Student: What chemical problem does this site on the bacterial barstar (barnase inhibitor) domain-containing protein pose?

Tutor: A binder must cover greasy side chains on a helix and a strand while satisfying nearby backbone groups and carboxylates that would otherwise bond to water. All structures and binding changes here come from a prediction model, not from experiments.

Student: The target is: MKTVHIDASEIKDWPSFYEAFSKAFGFPRFFGRNMDAWIDCMTNLDEEFSDVRVAPGELVCVALDSAAEFKASCPEQFAAFVECAAFVNWRRLEIGEPPILVVSFNA

The starting minibinder is: GPPRWKLRTLPARDGLRTYVAERDGRDADGKPIVPIMSVPADITADAFAAFLARLPEDIKNPAVRAALQAILDALRAR

Backbone model:
């Protein structure tokens, strides 16, 4: 299992949410900076673009630091993170691939 | 003691039901490691089992296997 830390104390709005994940995971420069594009990038973390070298069947743990502050200040972004992380795993199952994400935070 | 595996659901939204698995696994900082998955809210146990059957037999992570089985069991109990 690989762990990617997100310093969520730096997330204040949608642009900083997308920047935090793009920087941490190495999203392509053409990343559309919307949640549909986020789902696509996270669903395909085992592809060449990603800075996370995911082995077949390996999980990626998304560890949010400062998650309680993030949830309190950015409830929309926090809810989207949780819901879309769950949906990424369904999208993978739908195409015959194993789940790829787990989440880790105190909030 | 017994396994501290607990499955709970979030309210159905946009035709999806989200399963969240509570487990005693923690990261290096003591934060809980949480398996999470949404499924279509109307999915049947048989349909979900069919999706699981497409997965590689050599899924190596026991937490993934446990979470998927817990969801299947929950669907069968509905």
């Amino acid at each position: 299992m690989k762990t990617v830390h997100i310093d969520a104390s730096e997330i204040k709005d949608w642009p900083s949410f997308y920047e935090a994940f793009s920087k941490a995971f190495g999203f392509p420069r053409f990343f559309g900076r919307n949640m549909d594009a986020w789902i696509d990038c996270m669903t395909n973390l085992d592809e060449e673009f990603s800075d996370v070298r995911v082995a077949p069947g390996e999980l990626v743990c998304v560890a949010l630091d400062s998650a309680a502050e993030f949830k309190a200040s950015c409830p929309e972004q926090f809810a989207a993170f949780v819901e879309c992380a769950a949906f990424v795993n369904w999208r993978r199952l739908e195409i015959g691939e194993p789940p790829i994400l787990v989440v880790s935070f105190n909030a | 003691g017994p396994p501290r595996w607990k499955l709970r659901t979030l309210p159905a939204r946009d035709g999806l039901r989200t399963y969240v698995a509570e487990r005693d696994g923690r990261d290096a900082d003591g934060k809980p490691i949480v398996p999470i998955m949404s499924v279509p809210a109307d999915i049947t146990a048989d349909a979900f089992a069919a999706f699981l059957a497409r997965l590689p037999e050599d899924i190596k992570n026991p937490a993934v296997r446990a979470a998927l089985q817990a969801i299947l069991d929950a669907l069968r109990a509905r």

Each step is compared with the reference, the best design so far. What about the replacements P32L and P40I? Pro32 has a backbone hydrogen bond to target Ser104, and Pro40 rests on target Trp90.

Tutor: The pair is predicted to weaken binding greatly, and no reliable complex emerges. The prolines may hold the intervening strand in shape, but their effects aren't separated.

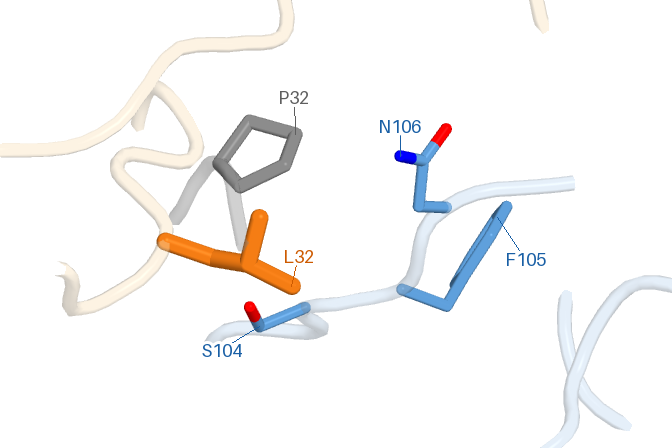
P32L near target Ser104 and Phe105, with the old side chain gray, the new one orange and target residues blue. Throughout, dashed lines are the polar contacts of just the one model drawn; the text follows the consensus of the predictions, so the two can differ.

Student: And L16W with R54H? Leu16 touches target Phe87, while Arg54 hydrogen-bonds to the backbone of target Glu94.

Tutor: That variant is far less likely to bind, by the model. Trp16 reaches target Phe87 and Trp90, and binder Ile59 meets target Pro98, but His54 only grazes target Gly96. The added packing may not repay the lost hydrogen bond.

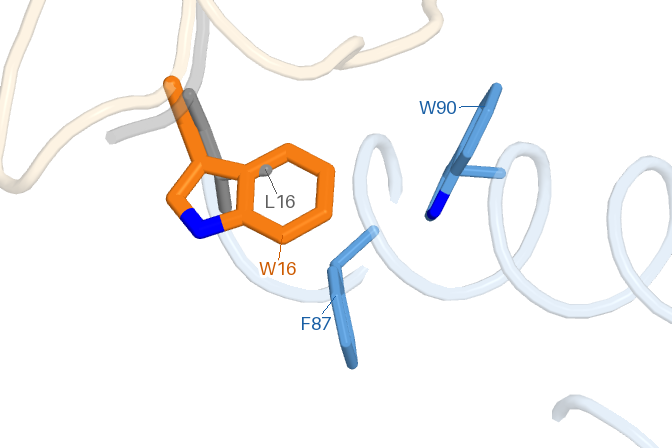
L16W beside target Phe87 and Trp90.

Student: What of R13H and M37I? Arg13 forms a salt bridge with target Glu83, and Met37 lies against target Asn89, Leu93 and Pro99.

Tutor: Predicted binding weakens sharply. The binder shifts, His13 has no lasting partner, and Ile37 just brushes target Val103. Either loss could be responsible.

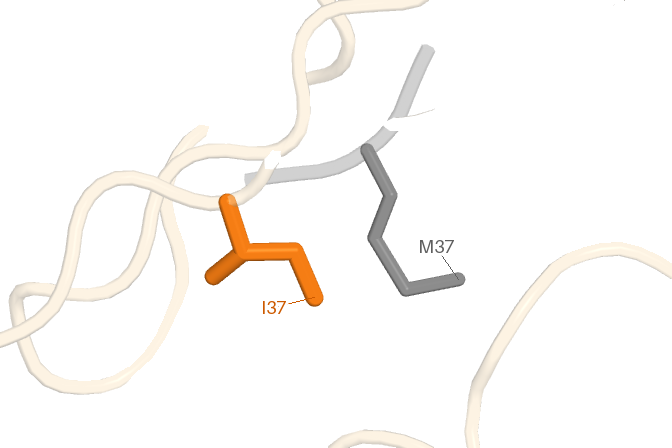
M37I, with the old binder laid onto the new pose and no target residue close enough to draw.

Student: Suppose M37S alone replaces that methionine, with its contacts along the target's helix and loop.

Tutor: It is predicted to weaken binding greatly. The binder sits differently, with Ser37 scarcely reaching target Val103. This suggests that methionine's long, flexible, nonpolar chain helps seat it.

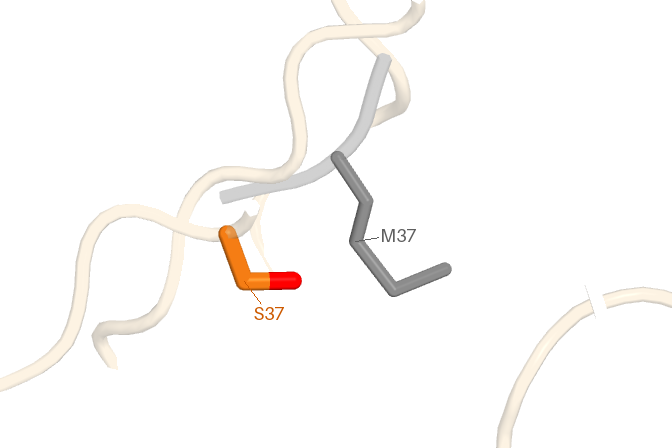
M37S, with the old binder laid onto the new pose and no target residue within drawing range.

Student: How about R54M and L55F? Arg54 bonds to target Glu94, and Leu55 nestles against target Leu93, Glu97 and Pro98.

Tutor: By the model, binding is much less likely, and the placement is uncertain. Methionine cannot donate arginine's hydrogen bond, and phenylalanine may crowd the target's loop.

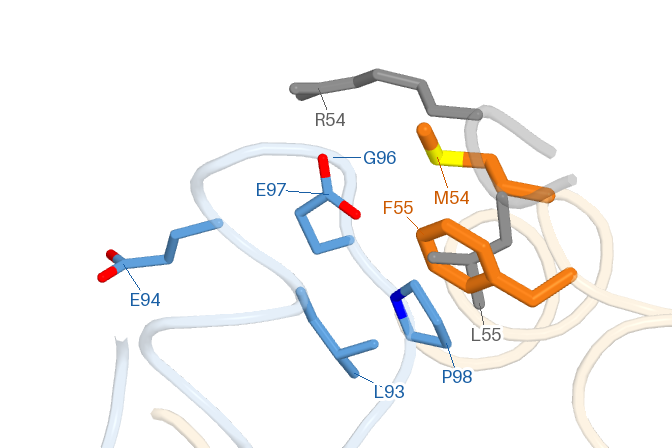
L55F and R54M near target Leu93, Glu94 and Pro98.

Student: Take P32F, M37V and S38L. Pro32 bonds to target Ser104, Met37 touches target Leu93, and Ser38 pairs backbone to backbone with target Ala86.

Tutor: Together they are predicted to weaken binding severely. With no trustworthy arrangement, contacts can't assign blame, though shortening Met37 is a plausible contributor.

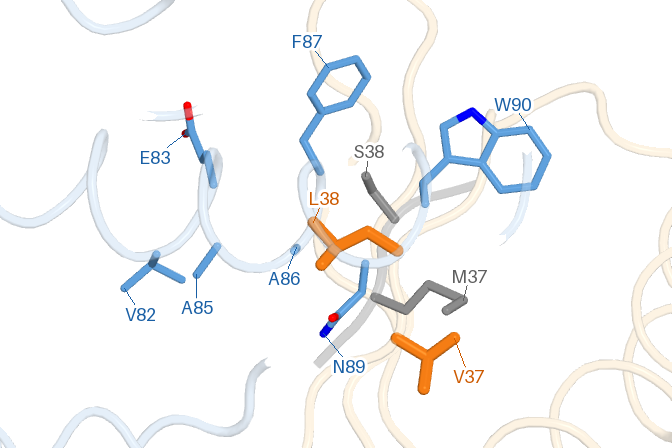
S38L and M37V laid onto the earlier pose, near target Ala86, Asn89 and Trp90.

Student: What about F51Y and A63E? Phe51 contacts target Trp90, Leu93 and Glu94; Ala63 has no regular partner.

Tutor: This pair is predicted to strengthen binding and becomes the reference. Tyr51 keeps those neighbors, Glu63 stays unengaged, and binder Ile59 gains target Pro98. A hydroxyl may suit this partly polar rim, but the contacts don't single out either replacement.

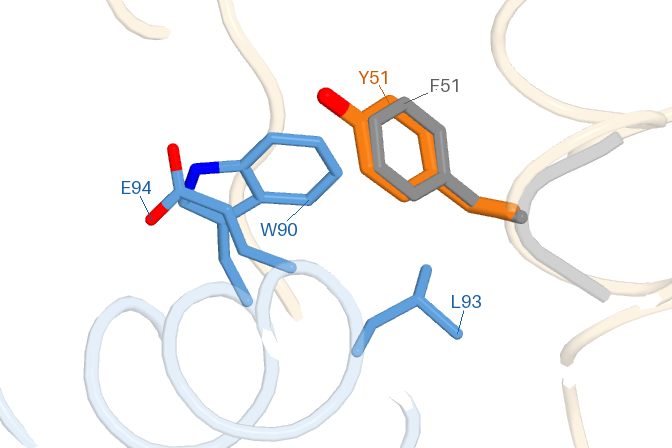
F51Y against target Trp90, Leu93 and Glu94.

Student: And D24T, at a loop aspartate with no consistent target contact?

Tutor: Predicted binding is essentially unchanged, so the reference keeps Asp24. Thr24 also stays clear of the target, which probably explains the tolerance, although binder Lys31 picks up target Phe105.

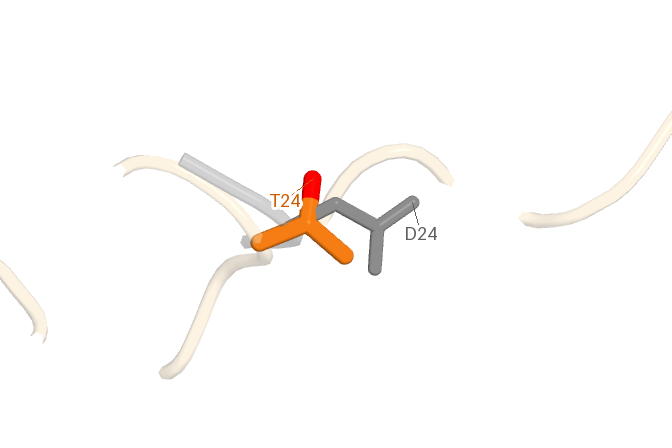
D24T, with no target residue near enough to draw.

Student: What happens with K31Q and L52D? Lys31 has a salt bridge to target Asp65 and a hydrogen bond to target Leu64's backbone. Leu52 touches target Leu93.

Tutor: The model makes binding far less likely and finds no dependable complex. Putting a carboxylate against leucine is probably costly; the lost salt bridge's share is unknown.

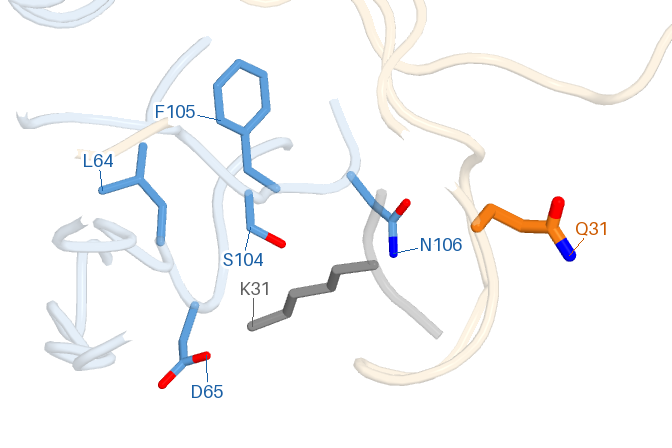
K31Q laid onto the earlier pose, near target Leu64, Asp65 and Phe105.

Student: And V34D? Valine's backbone pairs with that of target Val103.

Tutor: It is predicted to weaken binding greatly, leaving the binder without a clear position. Aspartate has the same backbone groups, but it favors strands less and resists burial, so it may undo the pairing.

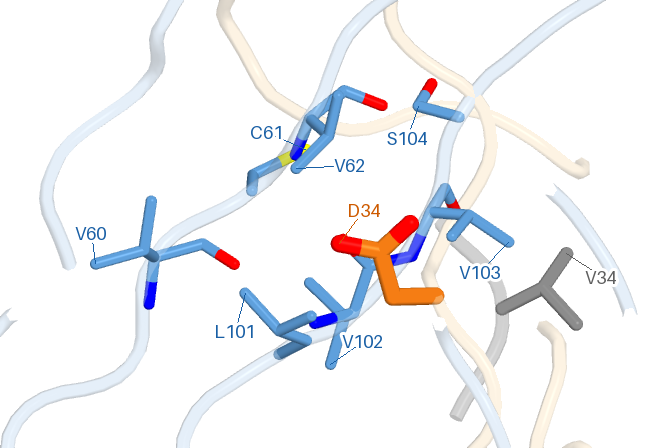
V34D laid onto the earlier pose, near target Val102, Val103 and Ser104.

Student: What about S38I? Ser38 sits against target Ala86 and bonds to the backbones of target Ala86 and Phe87.

Tutor: Binding is much less likely, by the model, with no convincing docking. A branched side chain lacking a hydroxyl probably fits poorly so close to the helix.

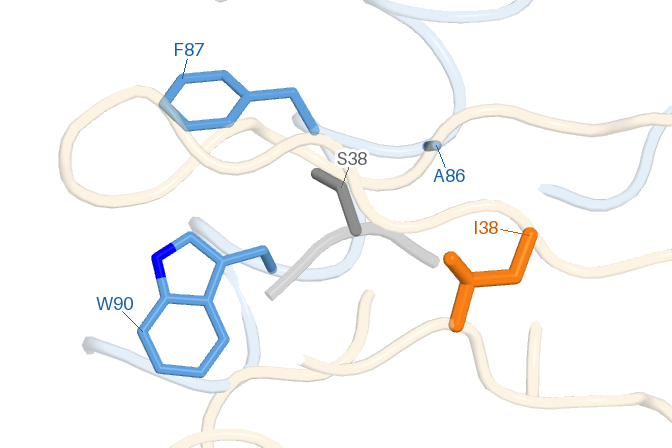
S38I laid onto the earlier pose, beside target Ala86, Phe87 and Trp90.

Student: Consider L52K, N61W and L68V. The old residues touch target Leu93, Leu59 and Pro99, respectively.

Tutor: A large weakening is predicted. Trp61 finds target Pro98, but Lys52 and Val68 make no persistent contact. One new ring apparently cannot make up for the leucines' packing.

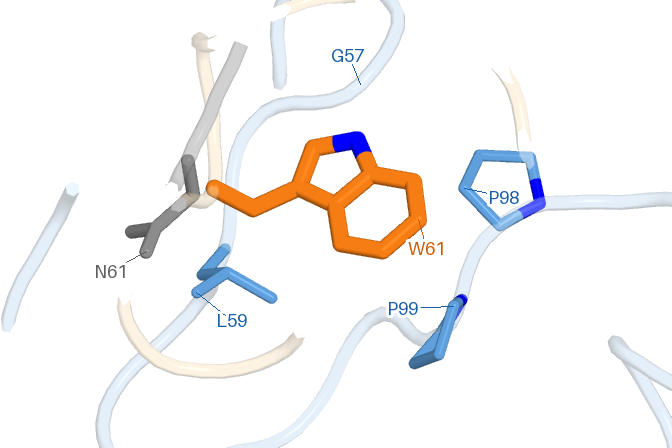
N61W near target Leu59, Pro98 and Pro99.

Student: How about K31Q, I36L and V64M? Lys31 pairs with target Asp65, Ile36 contacts target Val82, Ala86 and Val103, and Val64 meets target Leu59 and Pro99.

Tutor: This variant is more likely to bind, by the model, and all three carry forward. Gln31 lies against target Phe105 and Asn106, Leu36 adds target Ala85, and Met64 keeps valine's partners. Binder Met37 gains target Trp90, while binder Leu68 loses target Pro99. Better nonpolar fit may explain it, and the salt bridge seems dispensable in this combination.

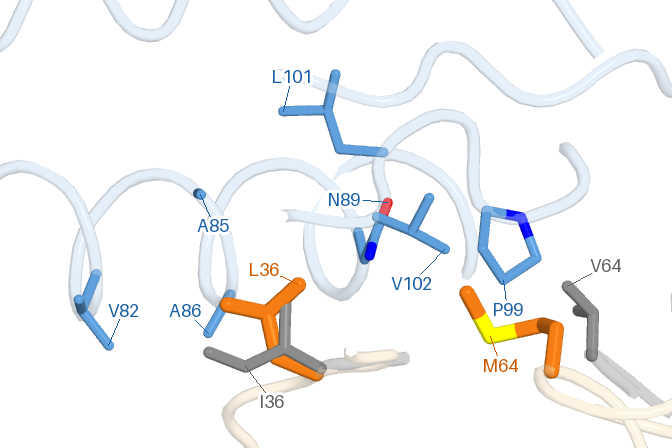
I36L and V64M among target Val82, Ala85, Ala86 and Pro99.

Student: What of S38W and Y51M? Ser38 adjoins target Ala86, and Tyr51 covers target Trp90, Leu93 and Glu94.

Tutor: They are predicted to weaken binding sharply. The binder shifts, Trp38 lands on target Val103 and Phe105, and Met51 disengages. Binder Leu16, Ile33 and Leu36 also lose contacts. Tryptophan may simply be too large for serine's place.

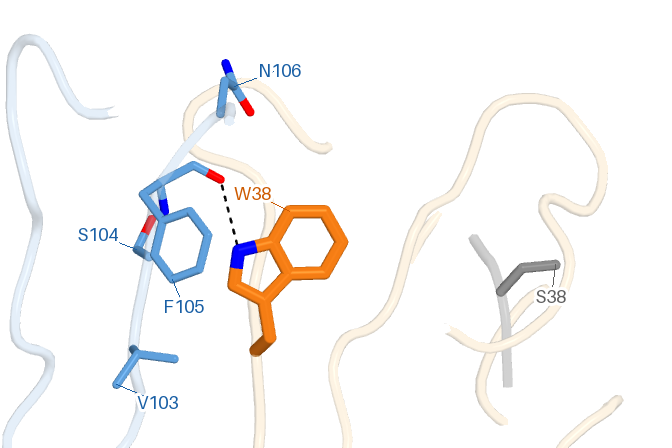
S38W near target Val103 and Phe105, with the old binder laid onto the new pose.

Student: And R13E, P32V and I43Q? The originals engage target Glu83, Ser104 and Trp90, respectively.

Tutor: Modelled binding becomes far less likely, with no credible arrangement. Glu13 could repel target Glu83, while the other replacements may sacrifice loop rigidity and nonpolar cover.

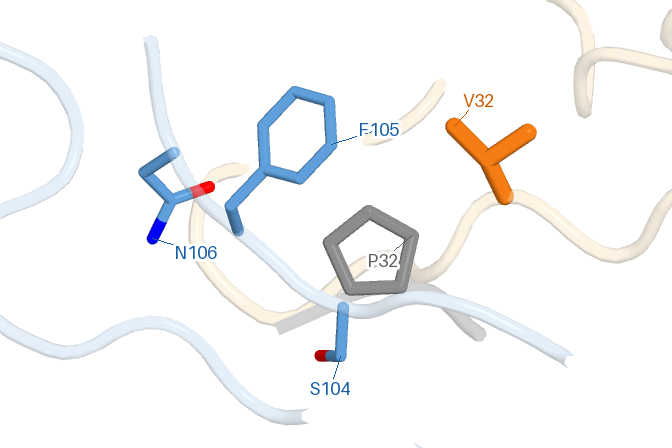
P32V laid onto the earlier pose, near target Ser104 and Phe105.

Student: What about P35L? That strand proline only skims target Val102.

Tutor: It is predicted to strengthen binding and joins the reference. Leu35 reaches target Leu59, Pro99 and Val102, probably filling an underused hydrophobic patch. Binder Asp27 gains a hydrogen bond to target Ser104 and binder Val39 meets target Trp90, although neighboring strand residues lose some packing and binder Asp29 approaches the like-charged target Asp65.

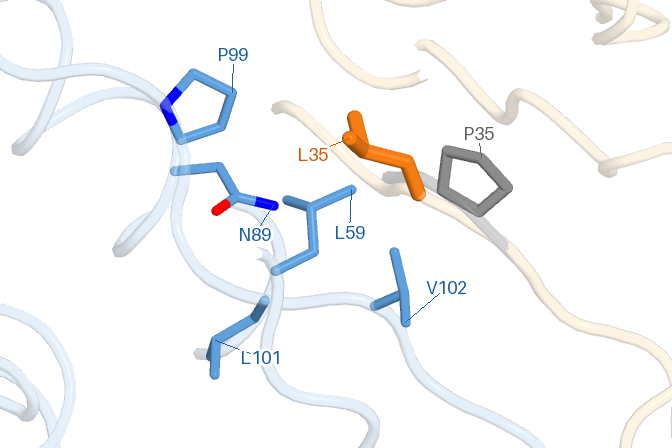
P35L beside target Leu59, Pro99 and Val102.

Student: How do Q31L and I59L fare? Gln31 bonds to target Ser104's backbone and touches target Phe105; Ile59 rests on target Pro56 and Pro98.

Tutor: The pair is predicted to weaken binding greatly. The binder docks differently, with Leu31 on target Trp90 and Leu59 unengaged. Losing glutamine's hydrogen bond or isoleucine's shape may unseat it.

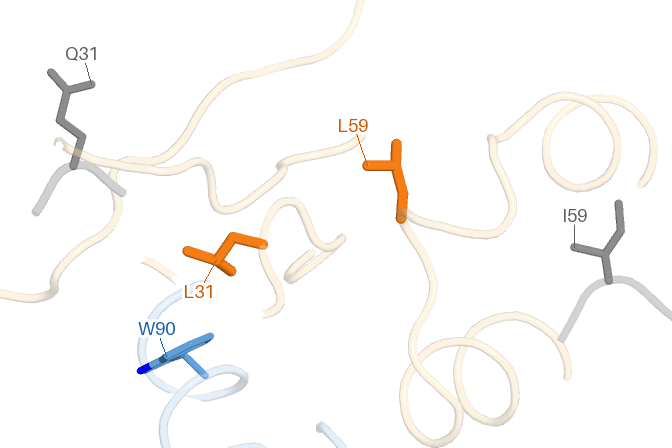
Q31L and I59L with target Trp90, the old binder laid onto the new pose.

Student: And L36V with L68F? Leu36 contacts target Val82, Ala86 and Val103, and Leu68 again touches target Pro99.

Tutor: That variant is much less likely to bind, by the model. Val36 touches target Ala85 and Ala86 and keeps its backbone bond to target Asn89, but misses both valines. Phe68 stays on target Pro99, which binder Leu35 loses. Despite contacts gained elsewhere, valine may be too short, or phenylalanine too bulky.

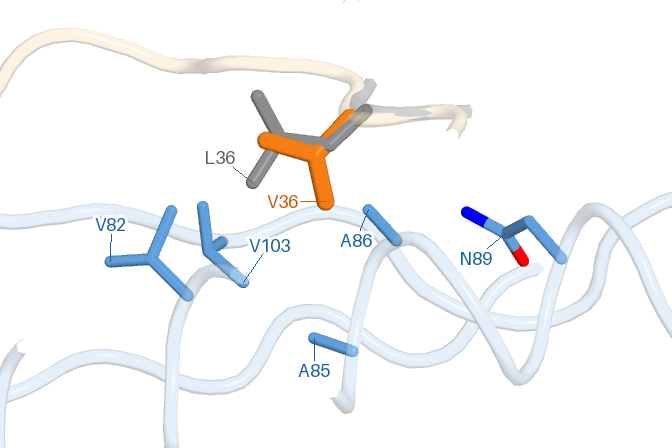
L36V among target Val82, Ala86 and Val103.

Student: Which design comes out best overall?

Tutor: The one carrying K31Q, P35L, I36L, F51Y, A63E and V64M. It has a confidently modelled interface and is predicted to be far more likely to bind than the start: GPPRWKLRTLPARDGLRTYVAERDGRDADGQPIVLLMSVPADITADAFAAYLARLPEDIKNPEMRAALQAILDALRAR

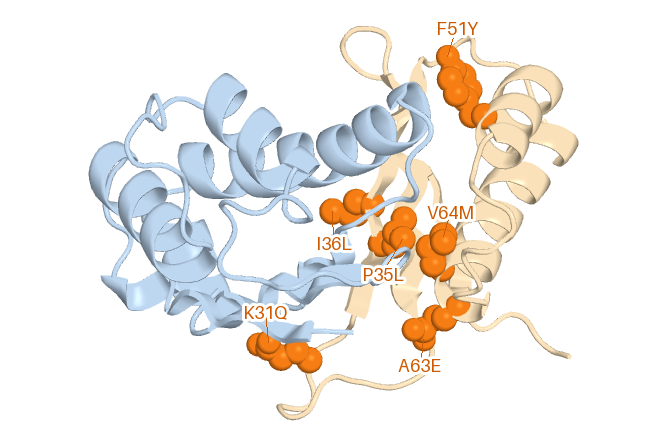
The final complex, with the target pale blue, the binder pale orange and side chains that differ from the start as orange spheres.

Student: So what does this target want from a binder?

Tutor: The predictions favor a strand secured by backbone hydrogen bonds, from binder Val34 to target Val103 and from binder Ser38 to target Ala86. Between them belong nonpolar side chains with enough reach: leucines at 35 and 36 and methionine at 37. Position 38 appears to need a small residue.

Around that strand, they favor an aromatic ring at binder position 51 and leucines at 52 and 55, covering the target's Trp90 and Leu93 region, with binder Ile59, Met64 and Leu68 against the target's loop prolines. Binder Arg13, Gln31 and Arg54 supply polar contacts at the rim, though the evidence for all these outer positions comes from combined replacements.

The predictions disfavor charge at binder positions 34 and 52, bulk at 38, shorter side chains at 36 and 37, and treating all prolines alike: replacing Pro35 helps, whereas every combination that removes Pro32 fares much worse.